Nanobody designs against a site-specific integrase from Pseudomonadota

Target sequence, possibly a single domain of the integrase: MRSQRPNELGKSIERFFREYLPTLRGTSRHTIRNYRDALVLFLRFTSSQTAKAIEDLDLVDFTAKQVQDFLAFLEAERHNGVATRNARLAALHTFSRFLATEQPAYLAELQRVLVPTFLGT

Starting nanobody, numbered sequentially along the chain: QVQLQESGGGLVQPGGSLRLSCAASGTNVRYTRMGWYRQAPGKERELVASIGLRDRIKYAESVEGRFTISRDNVKNTLYLQMNSLKPEDTAMYYCRDIFYDSWGQGTQVTVSS

The two are predicted to dock like this:
């Protein structure tokens, strides 16, 4: 059984791509497409790991641990160059900053998403 | 691309045990979510067990307590230890990389009464 109604994560993704990036930030179509692709890939990864359908993912699934696991997955699977990996991390960071303005209850977890892994991994 | 090769199936008496193996290439079993599925004749494929990052495991209710999924990250191999086998466990067993939606060719398990 599956719910069709939007959740908080889905609402935030819609606002991010429909309003925040194109209207408030003036982000180019190319960058918006890259950010959409990155978020879709992250959601597919998270769905496979949590056994939740993509439409059932919510803010609790968007964690620093899950982002770190996603980056390790990308590095291990070797279907991305360094520039592509960094672009996907940039997309997640930008979305996390946007979420932090809308969801103050999740601020601490979202700030942990923004801490880069300086020593690699 | 992802290639998966199952082995370890066979004929076993009720109450017996088997260990299935799935050798993987083109993916890292450590970082993806891997699963075992089974299909009895005339029925749909069903999930038996899956394992993801940080050893997050899910079992079908029908096998919980009897089957154990595991992996060897060095050999890049997925395992299914099947204990207390029943005739209803008779099926073709398939290994799957859930993220890439890639399947092996399967290995037959037959539990004869």
């Amino acid at each position: 059984m599956r719910s069709q109604r939007p959740n908080e994560l889905g609402k935030s993704i819609e606002r991010f791509f429909r309003e925040y990036l194109p209207t408030l930030r003036g982000t180019s179509r190319h960058t918006i497409r890259n950010y959409r692709d990155a978020l879709v890939l992250f959601l597919r990864f998270t769905s496979s790991q949590t056994a939740k359908a993509i439409e059932d993912l919510d803010l609790v699934d968007f964690t620093a641990k899950q982002v770190q696991d996603f980056l390790a997955f990308l590095e291990a699977e070797r279907h991305n160059g360094v520039a592509t990996r960094n672009a996907r991390l940039a997309a997640l960071h930008t979305f996390s900053r946007f979420l932090a303005t809308e969801q103050p209850a999740y601020l601490a977890e979202l700030q942990r998403v923004l801490v880069p892994t300086f020593l690699g991994t | 691309q992802v290639q998966l090769q199952e082995s370890g199936g066979g004929l076993v008496q009720p109450g017996g045990s088997l260990r299935l193996s799935c050798a993987a290439s083109g993916t890292n079993v450590r970082y993806t979510r891997m699963g075992w599925y089974r299909q009895a004749p005339g029925k749909e494929r069903e999930l038996v067990a899956s394992i993801g990052l940080r050893d997050r495991i899910k079992y079908a209710e029908s096998v919980e307590g009897r089957f154990t999924i595991s992996r060897d990250n060095v050999k890049n191999t997925l395992y299914l230890q099947m204990n207390s086998l029943k005739p209803e466990d008779t099926a073709m067993y398939y290994c799957r990389d859930i993220f890439y939606d890639s399947w092996g060719q399967g290995t037959q398990v037959t539990v004869s009464s």

All structures and outcomes here are computed rather than measured, so every statement about binding is a prediction drawn from a modelled interface.

Design 1. N28→R, in CDR1, ranks lower than the starting nanobody. The original asparagine rests against target A76 and makes a backbone hydrogen bond to target E77. Arginine might seem a natural partner for that glutamate, but the variant cannot be placed reliably on the target, so no such pairing can be claimed. The start remains the running best.

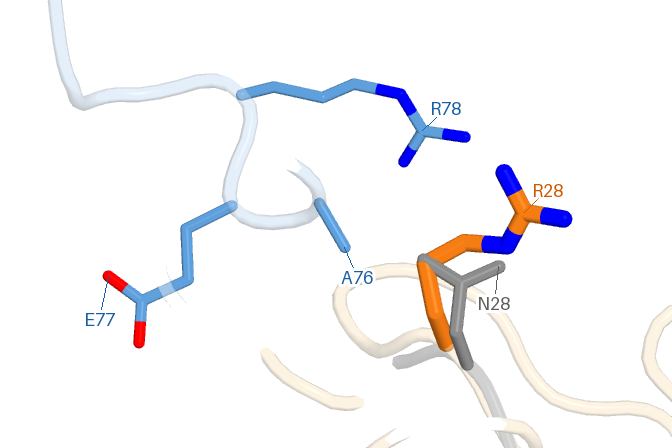
Binder N28→R near target A76, E77 and R78, with the old side chain gray, the new one orange and target residues blue. Each close-up shows one of several predicted models, with close polar atoms joined by dashes; a bond that most other predictions lack is treated as absent in the text.

Design 2. G26→E/R33→K, both in CDR1, is predicted to weaken binding. In the running best, binder G26 only grazes target E77, while binder R33 lies against target S48 and Q49. The variant has no dependable binding geometry. A negative charge near target E77 or the loss of arginine's broad guanidinium group could each be responsible.

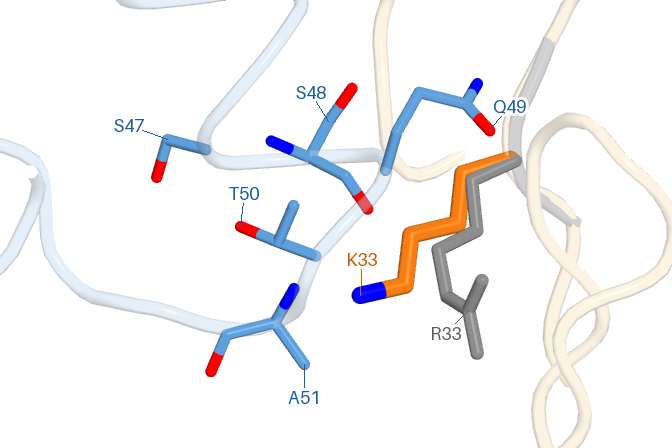
Binder R33→K, overlaid on the earlier design's pose, beside target S47, S48, Q49, T50 and A51.

Design 3. With N28→Q, the modelled interface deteriorates. Glutamine keeps the amide and adds just one methylene, yet the nanobody again finds no convincing placement. Both longer replacements fare worse, which suggests that the compact asparagine better suits the loop where it passes target A76 and E77.

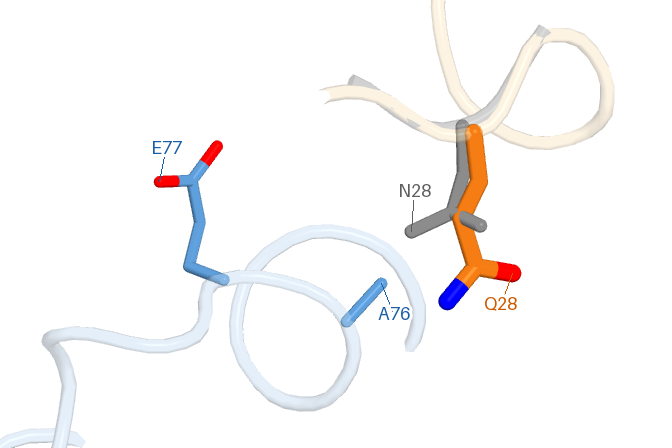
Binder N28→Q next to target A76 and E77.

Design 4. Y100→N, in CDR3, leaves predicted binding about the same. The tyrosine lies against target F73 and E77 and hydrogen-bonds to the latter. Asparagine makes no lasting contact, and binder R33 also stops packing against target Q49. These losses do not explain the level result, though they suggest that the ring is dispensable here. The running best keeps Y100.

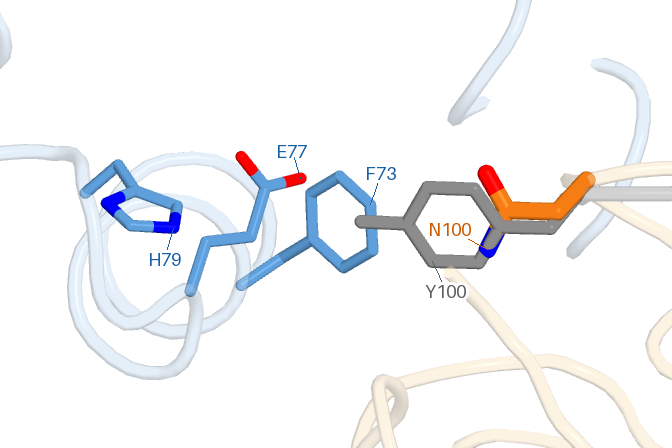
Binder Y100→N with target F73, E77 and H79.

Design 5. L53→M, in CDR2, is predicted to stabilize the complex by a large margin. Like leucine, methionine sits against target F45, Q49 and D69 and makes a backbone hydrogen bond to Q49. The partners are unchanged, so they alone do not explain the gain. A longer, unbranched, flexible side chain may fit this surface more closely. This design becomes the running best.

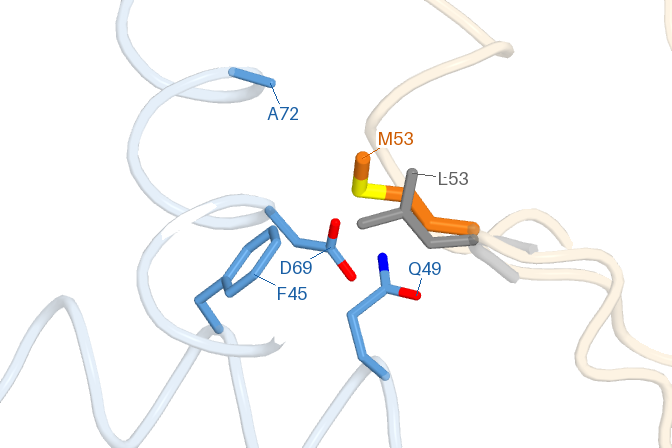
Binder L53→M among target F45, Q49, D69 and A72.

Design 6. R56→Q/F99→L, spanning CDR2 and CDR3, ranks far lower than the running best. Before the mutations, binder R56 hydrogen-bonds to target Q66. Binder F99 nestles among target L41, R44, F45, S48 and F73, with a backbone hydrogen bond to R44. Afterwards, no reliable complex emerges. Shrinking such a well-surrounded ring is a plausible cause, but this pair cannot separate it from the loss of the arginine.

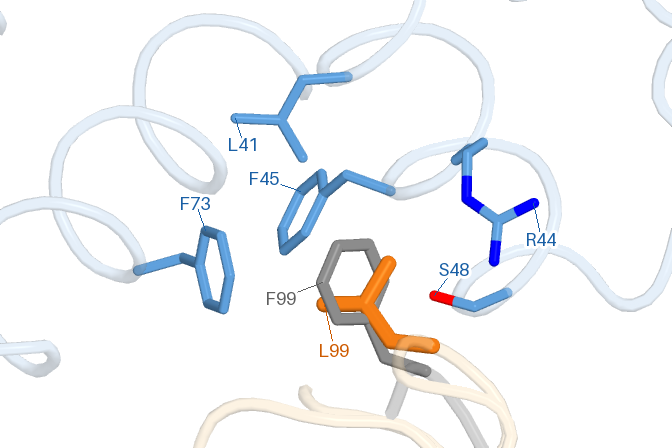
Binder F99→L among target L41, R44, F45, S48 and F73.

Design 7. After I98→V, in CDR3, the ranking is essentially unchanged. Isoleucine only brushes target S48, whereas valine settles against it. Binder R33 gains a hydrogen bond to the backbone of target S48, and binder Y100 shifts its packing from target F73 to E77. These small rearrangements appear to balance, and the mutation is not carried forward.

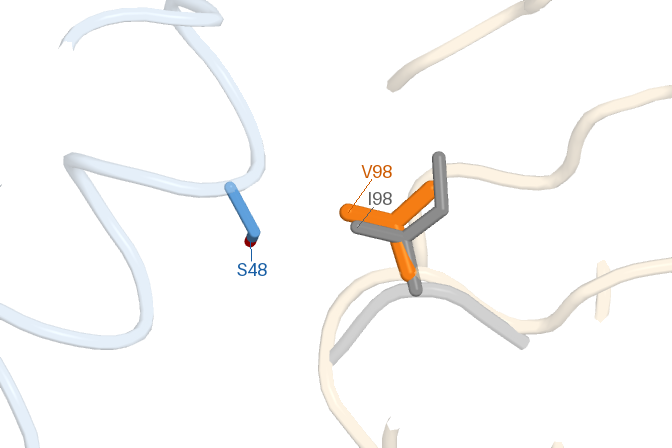
Binder I98→V beside target S48.

Design 8. M53→N is predicted to destabilize the complex. Asparagine keeps the packing and backbone hydrogen bond with target Q49 and forms a hydrogen bond to target D69, but no longer packs against target F45 or D69. Elsewhere, binder Y31 gains a backbone hydrogen bond to target Q49 and binder R56 meets target T50. The additions apparently fail to repay the lost nonpolar contact with the target's aromatic ring.

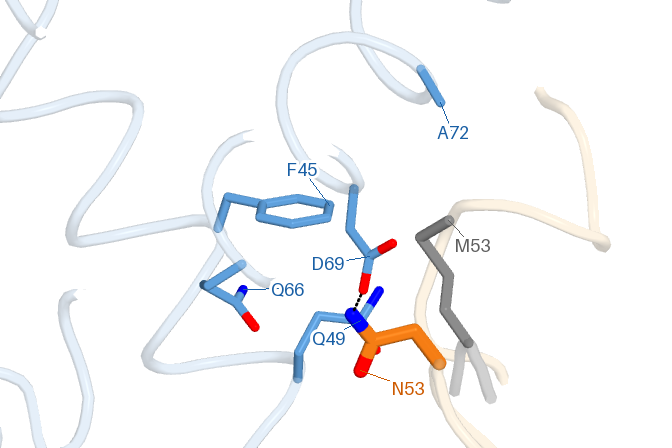
Binder M53→N with target F45, Q49, Q66, D69 and A72.

Design 9. With G52→A/M53→P, adjacent mutations in CDR2, the modelled interface deteriorates sharply. In the running best, binder G52 skims target Q49 and binder M53 reaches target F45, Q49 and D69. The variant's placement is too uncertain to read contacts from. Proline lacks a backbone NH and restricts the loop's shape, which could disturb this patch, but neither mutation is isolated here.

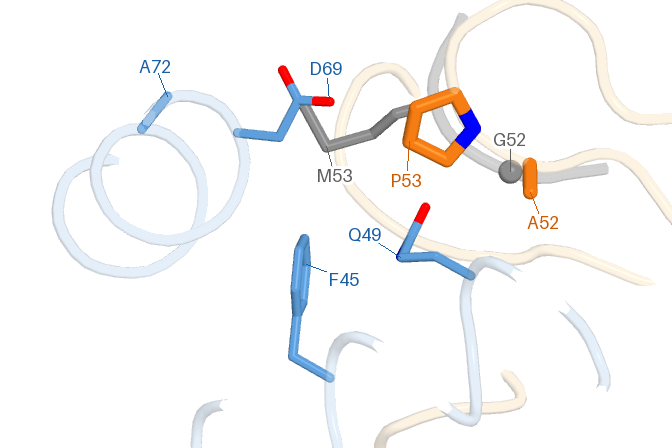
Binder G52→A/M53→P near target F45, Q49, D69 and A72.

Design 10. M53→V ranks lower. Valine preserves the backbone hydrogen bond to target Q49 and still lies against target Q49 and D69, but loses target F45. Since a polar and a nonpolar replacement both give up that ring and both fall behind, reach seems to matter as well as hydrophobicity. Methionine stays in the running best.

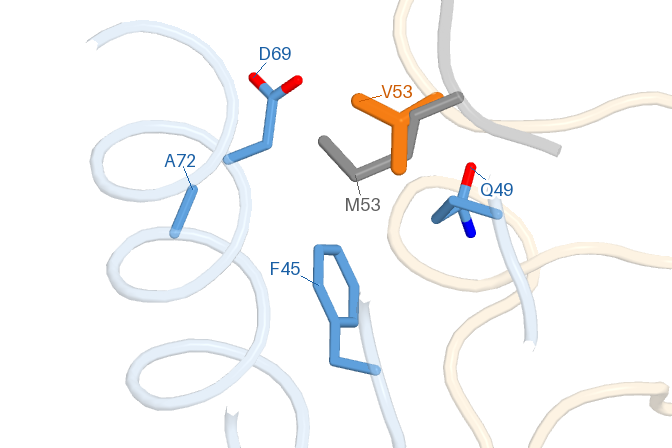
Binder M53→V among target F45, Q49, D69 and A72.

Design 11. F99→L, now on its own, is predicted to weaken binding greatly. Leucine retains target R44, F45 and F73, along with the backbone hydrogen bond to R44, but loses target L41 and S48. A new hydrogen bond from binder R33 to the backbone of target S48 does not compensate. The broad phenyl ring probably fills this site more completely, and its loss could by itself account for design 6.

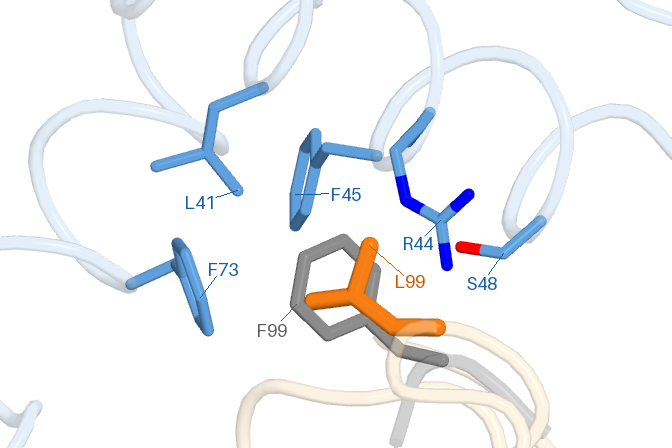
Binder F99→L with target L41, R44, F45, S48 and F73.

Design 12. R33→S ranks far below the running best. There, the arginine leans on target S48 and hydrogen-bonds to the backbone of target Q49. With serine, the nanobody has no trustworthy docked position. Serine can also donate a hydrogen bond, but is presumably too short to reach the target's main chain.

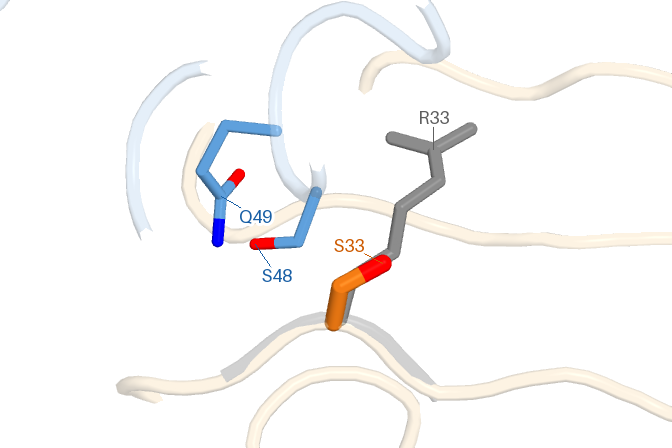
Binder R33→S, overlaid on the earlier design's pose, beside target S48 and Q49.

Design 13. For F99→Y, the prediction is a less stable complex. Tyrosine still contacts target R44, F45, S48 and F73, but loses target L41 and the backbone hydrogen bond to target R44. The added hydroxyl may be hard to accommodate in this largely nonpolar site and may displace the ring. The penalty is smaller than with leucine, consistent with a preference for an aromatic shape.

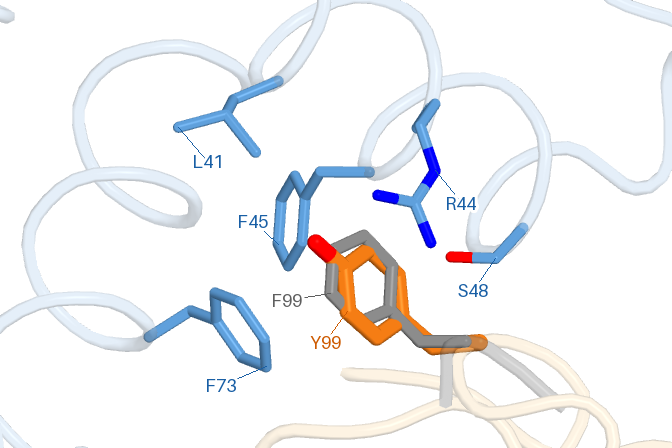
Binder F99→Y among target L41, R44, F45, S48 and F73.

Design 14. T32→S, in CDR1, ranks about level with the running best. Both threonine and serine make only glancing contact with target Q49, so the methyl group seems to contribute little. Binder Y31 picks up a backbone hydrogen bond to target Q49 without any clear benefit. The running best keeps T32.

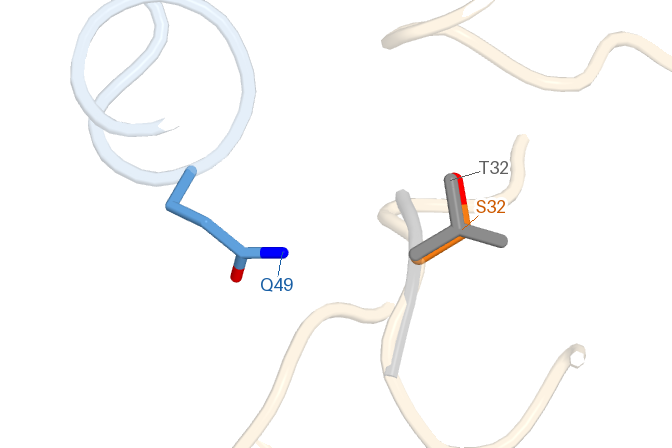
Binder T32→S beside target Q49.

Design 15. T32→S/R33→K is predicted to destabilize the complex severely, and no well-defined binding arrangement remains. Because T32→S alone is neutral, the lysine is the likely cause. It preserves the positive charge, so arginine's reach and flat, hydrogen-bonding tip appear to be what suits target S48 and the backbone of Q49. This reading also fits designs 2 and 12.

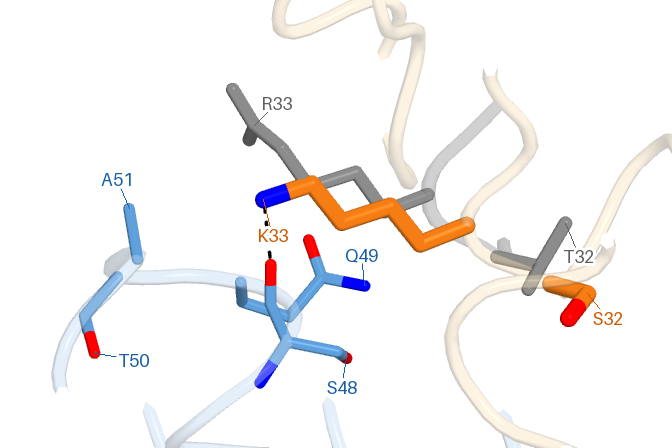
Binder T32→S/R33→K near target S48, Q49, T50 and A51.

Design 16. With T32→H/R54→Y, in CDR1 and CDR2, the modelled interface deteriorates. Histidine gains packing against target F73 and a hydrogen bond to target E77. Tyrosine, however, scarcely reaches target K65 and D69, where arginine lies against both and forms a salt bridge with D69. Binder Y31 gains a backbone hydrogen bond to target Q49 and binder I98 meets target S48, while binder Y100 leaves target F73. The lost salt bridge may outweigh the gains, though the two mutations are not tested separately.

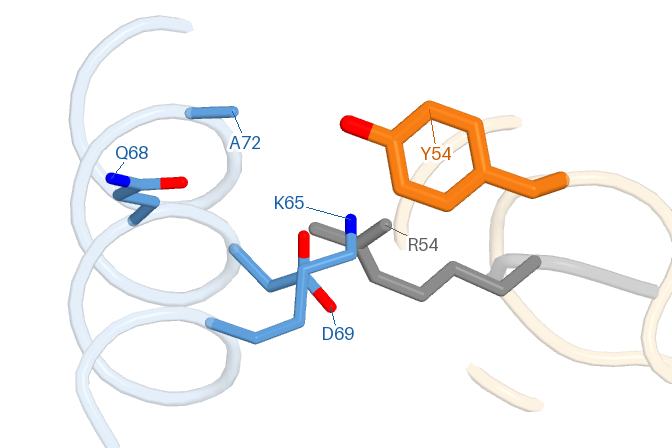
Binder R54→Y with target K65, Q68, D69 and A72.

Design 17. G52→A/K58→I, both in CDR2, is predicted to strengthen binding. Alanine rests against target Q49, which glycine only skims. Isoleucine lightly touches target A51, whereas lysine has no persistent partner. Binder Y31 also gains a backbone hydrogen bond to target Q49, and binder R33 bonds to the backbone of target S48. The added methyl may fill a small gap or steady the loop, but the credit belongs to the pair. Both mutations join M53 in the new running best.

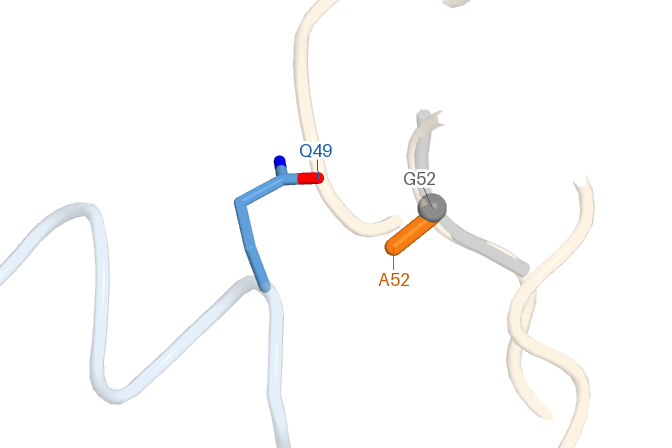
Binder G52→A beside target Q49.

Design 18. M34→I, in CDR1, makes no appreciable difference to predicted binding. Neither side chain holds a contact with the target. This position usually points into the core of a nanobody, where one hydrophobic residue may stand in for another. The mutation is not kept.

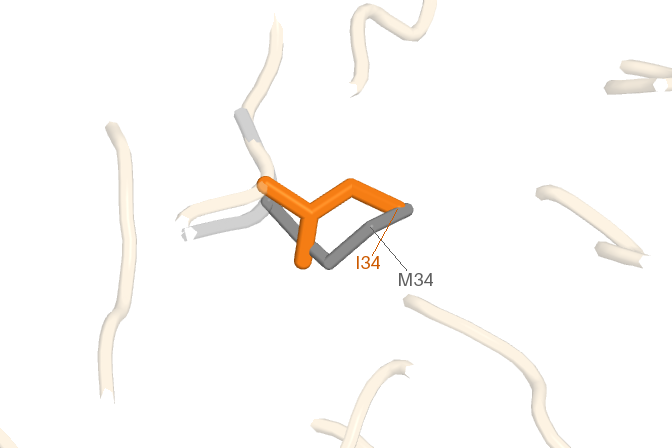
Binder M34→I, with no target residue close enough to be drawn.

Design 19. A52→N ranks lower than the running best. Asparagine still lies against target Q49 and adds a hydrogen bond to its backbone. However, binder Y31 and R33 both lose their hydrogen bonds to that same residue, while R33 gains contact with target A51. The larger polar side chain seems to make its own bond at its neighbours' expense, and alanine is retained.

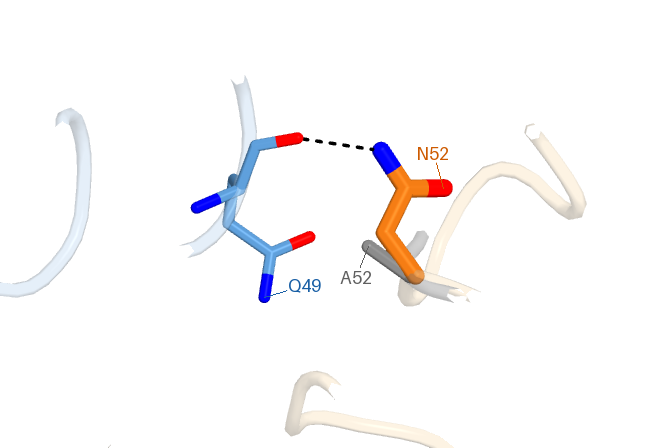
Binder A52→N beside target Q49.

The overall best is design 17, which carries G52→A/L53→M/K58→I. It ranks far higher than the start, and its interface is predicted with moderate confidence.

Final sequence: QVQLQESGGGLVQPGGSLRLSCAASGTNVRYTRMGWYRQAPGKERELVASIAMRDRIIYAESVEGRFTISRDNVKNTLYLQMNSLKPEDTAMYYCRDIFYDSWGQGTQVTVSS

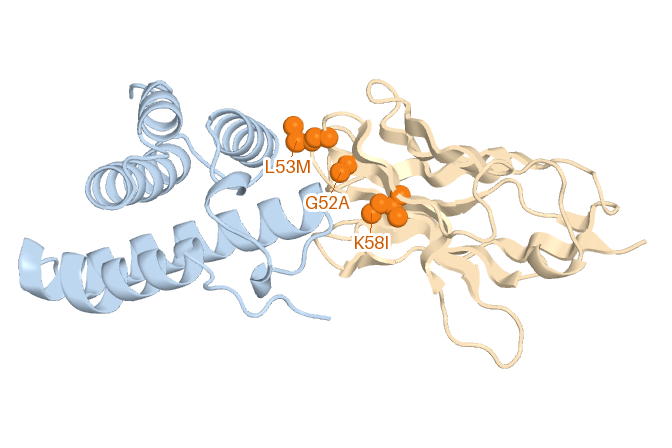
The whole final complex, with the target pale blue, the binder pale orange and the side chains that differ from the start as orange spheres.

Against this mostly helical surface, the predictions favor a binder that covers target F45 and F73 with well-fitted nonpolar side chains and surrounds target S48 and Q49 with hydrogen bonds. Binder position 99 does best with phenylalanine, ahead of tyrosine and far ahead of leucine. Position 53 favors long, flexible methionine over leucine, and over valine or asparagine, which miss target F45. Position 33 favors arginine, which bonds to the target backbone. Binder Y31, never mutated, extends the interface across target A72, F73 and A76.

Around this core, the predictions favor a small alanine at binder position 52 together with isoleucine at 58, and asparagine over longer residues at 28. Keeping binder R54 opposite target D69 also looks preferable, though that evidence comes from a double mutation. Binder positions 32, 34, 98 and 100 each tolerate the one replacement tried alone. The changes to avoid are shortening the side chains at binder positions 33, 53 and 99, adding polar groups next to target F45, and gaining a hydrogen bond at the cost of existing packing or of the bonds around target Q49.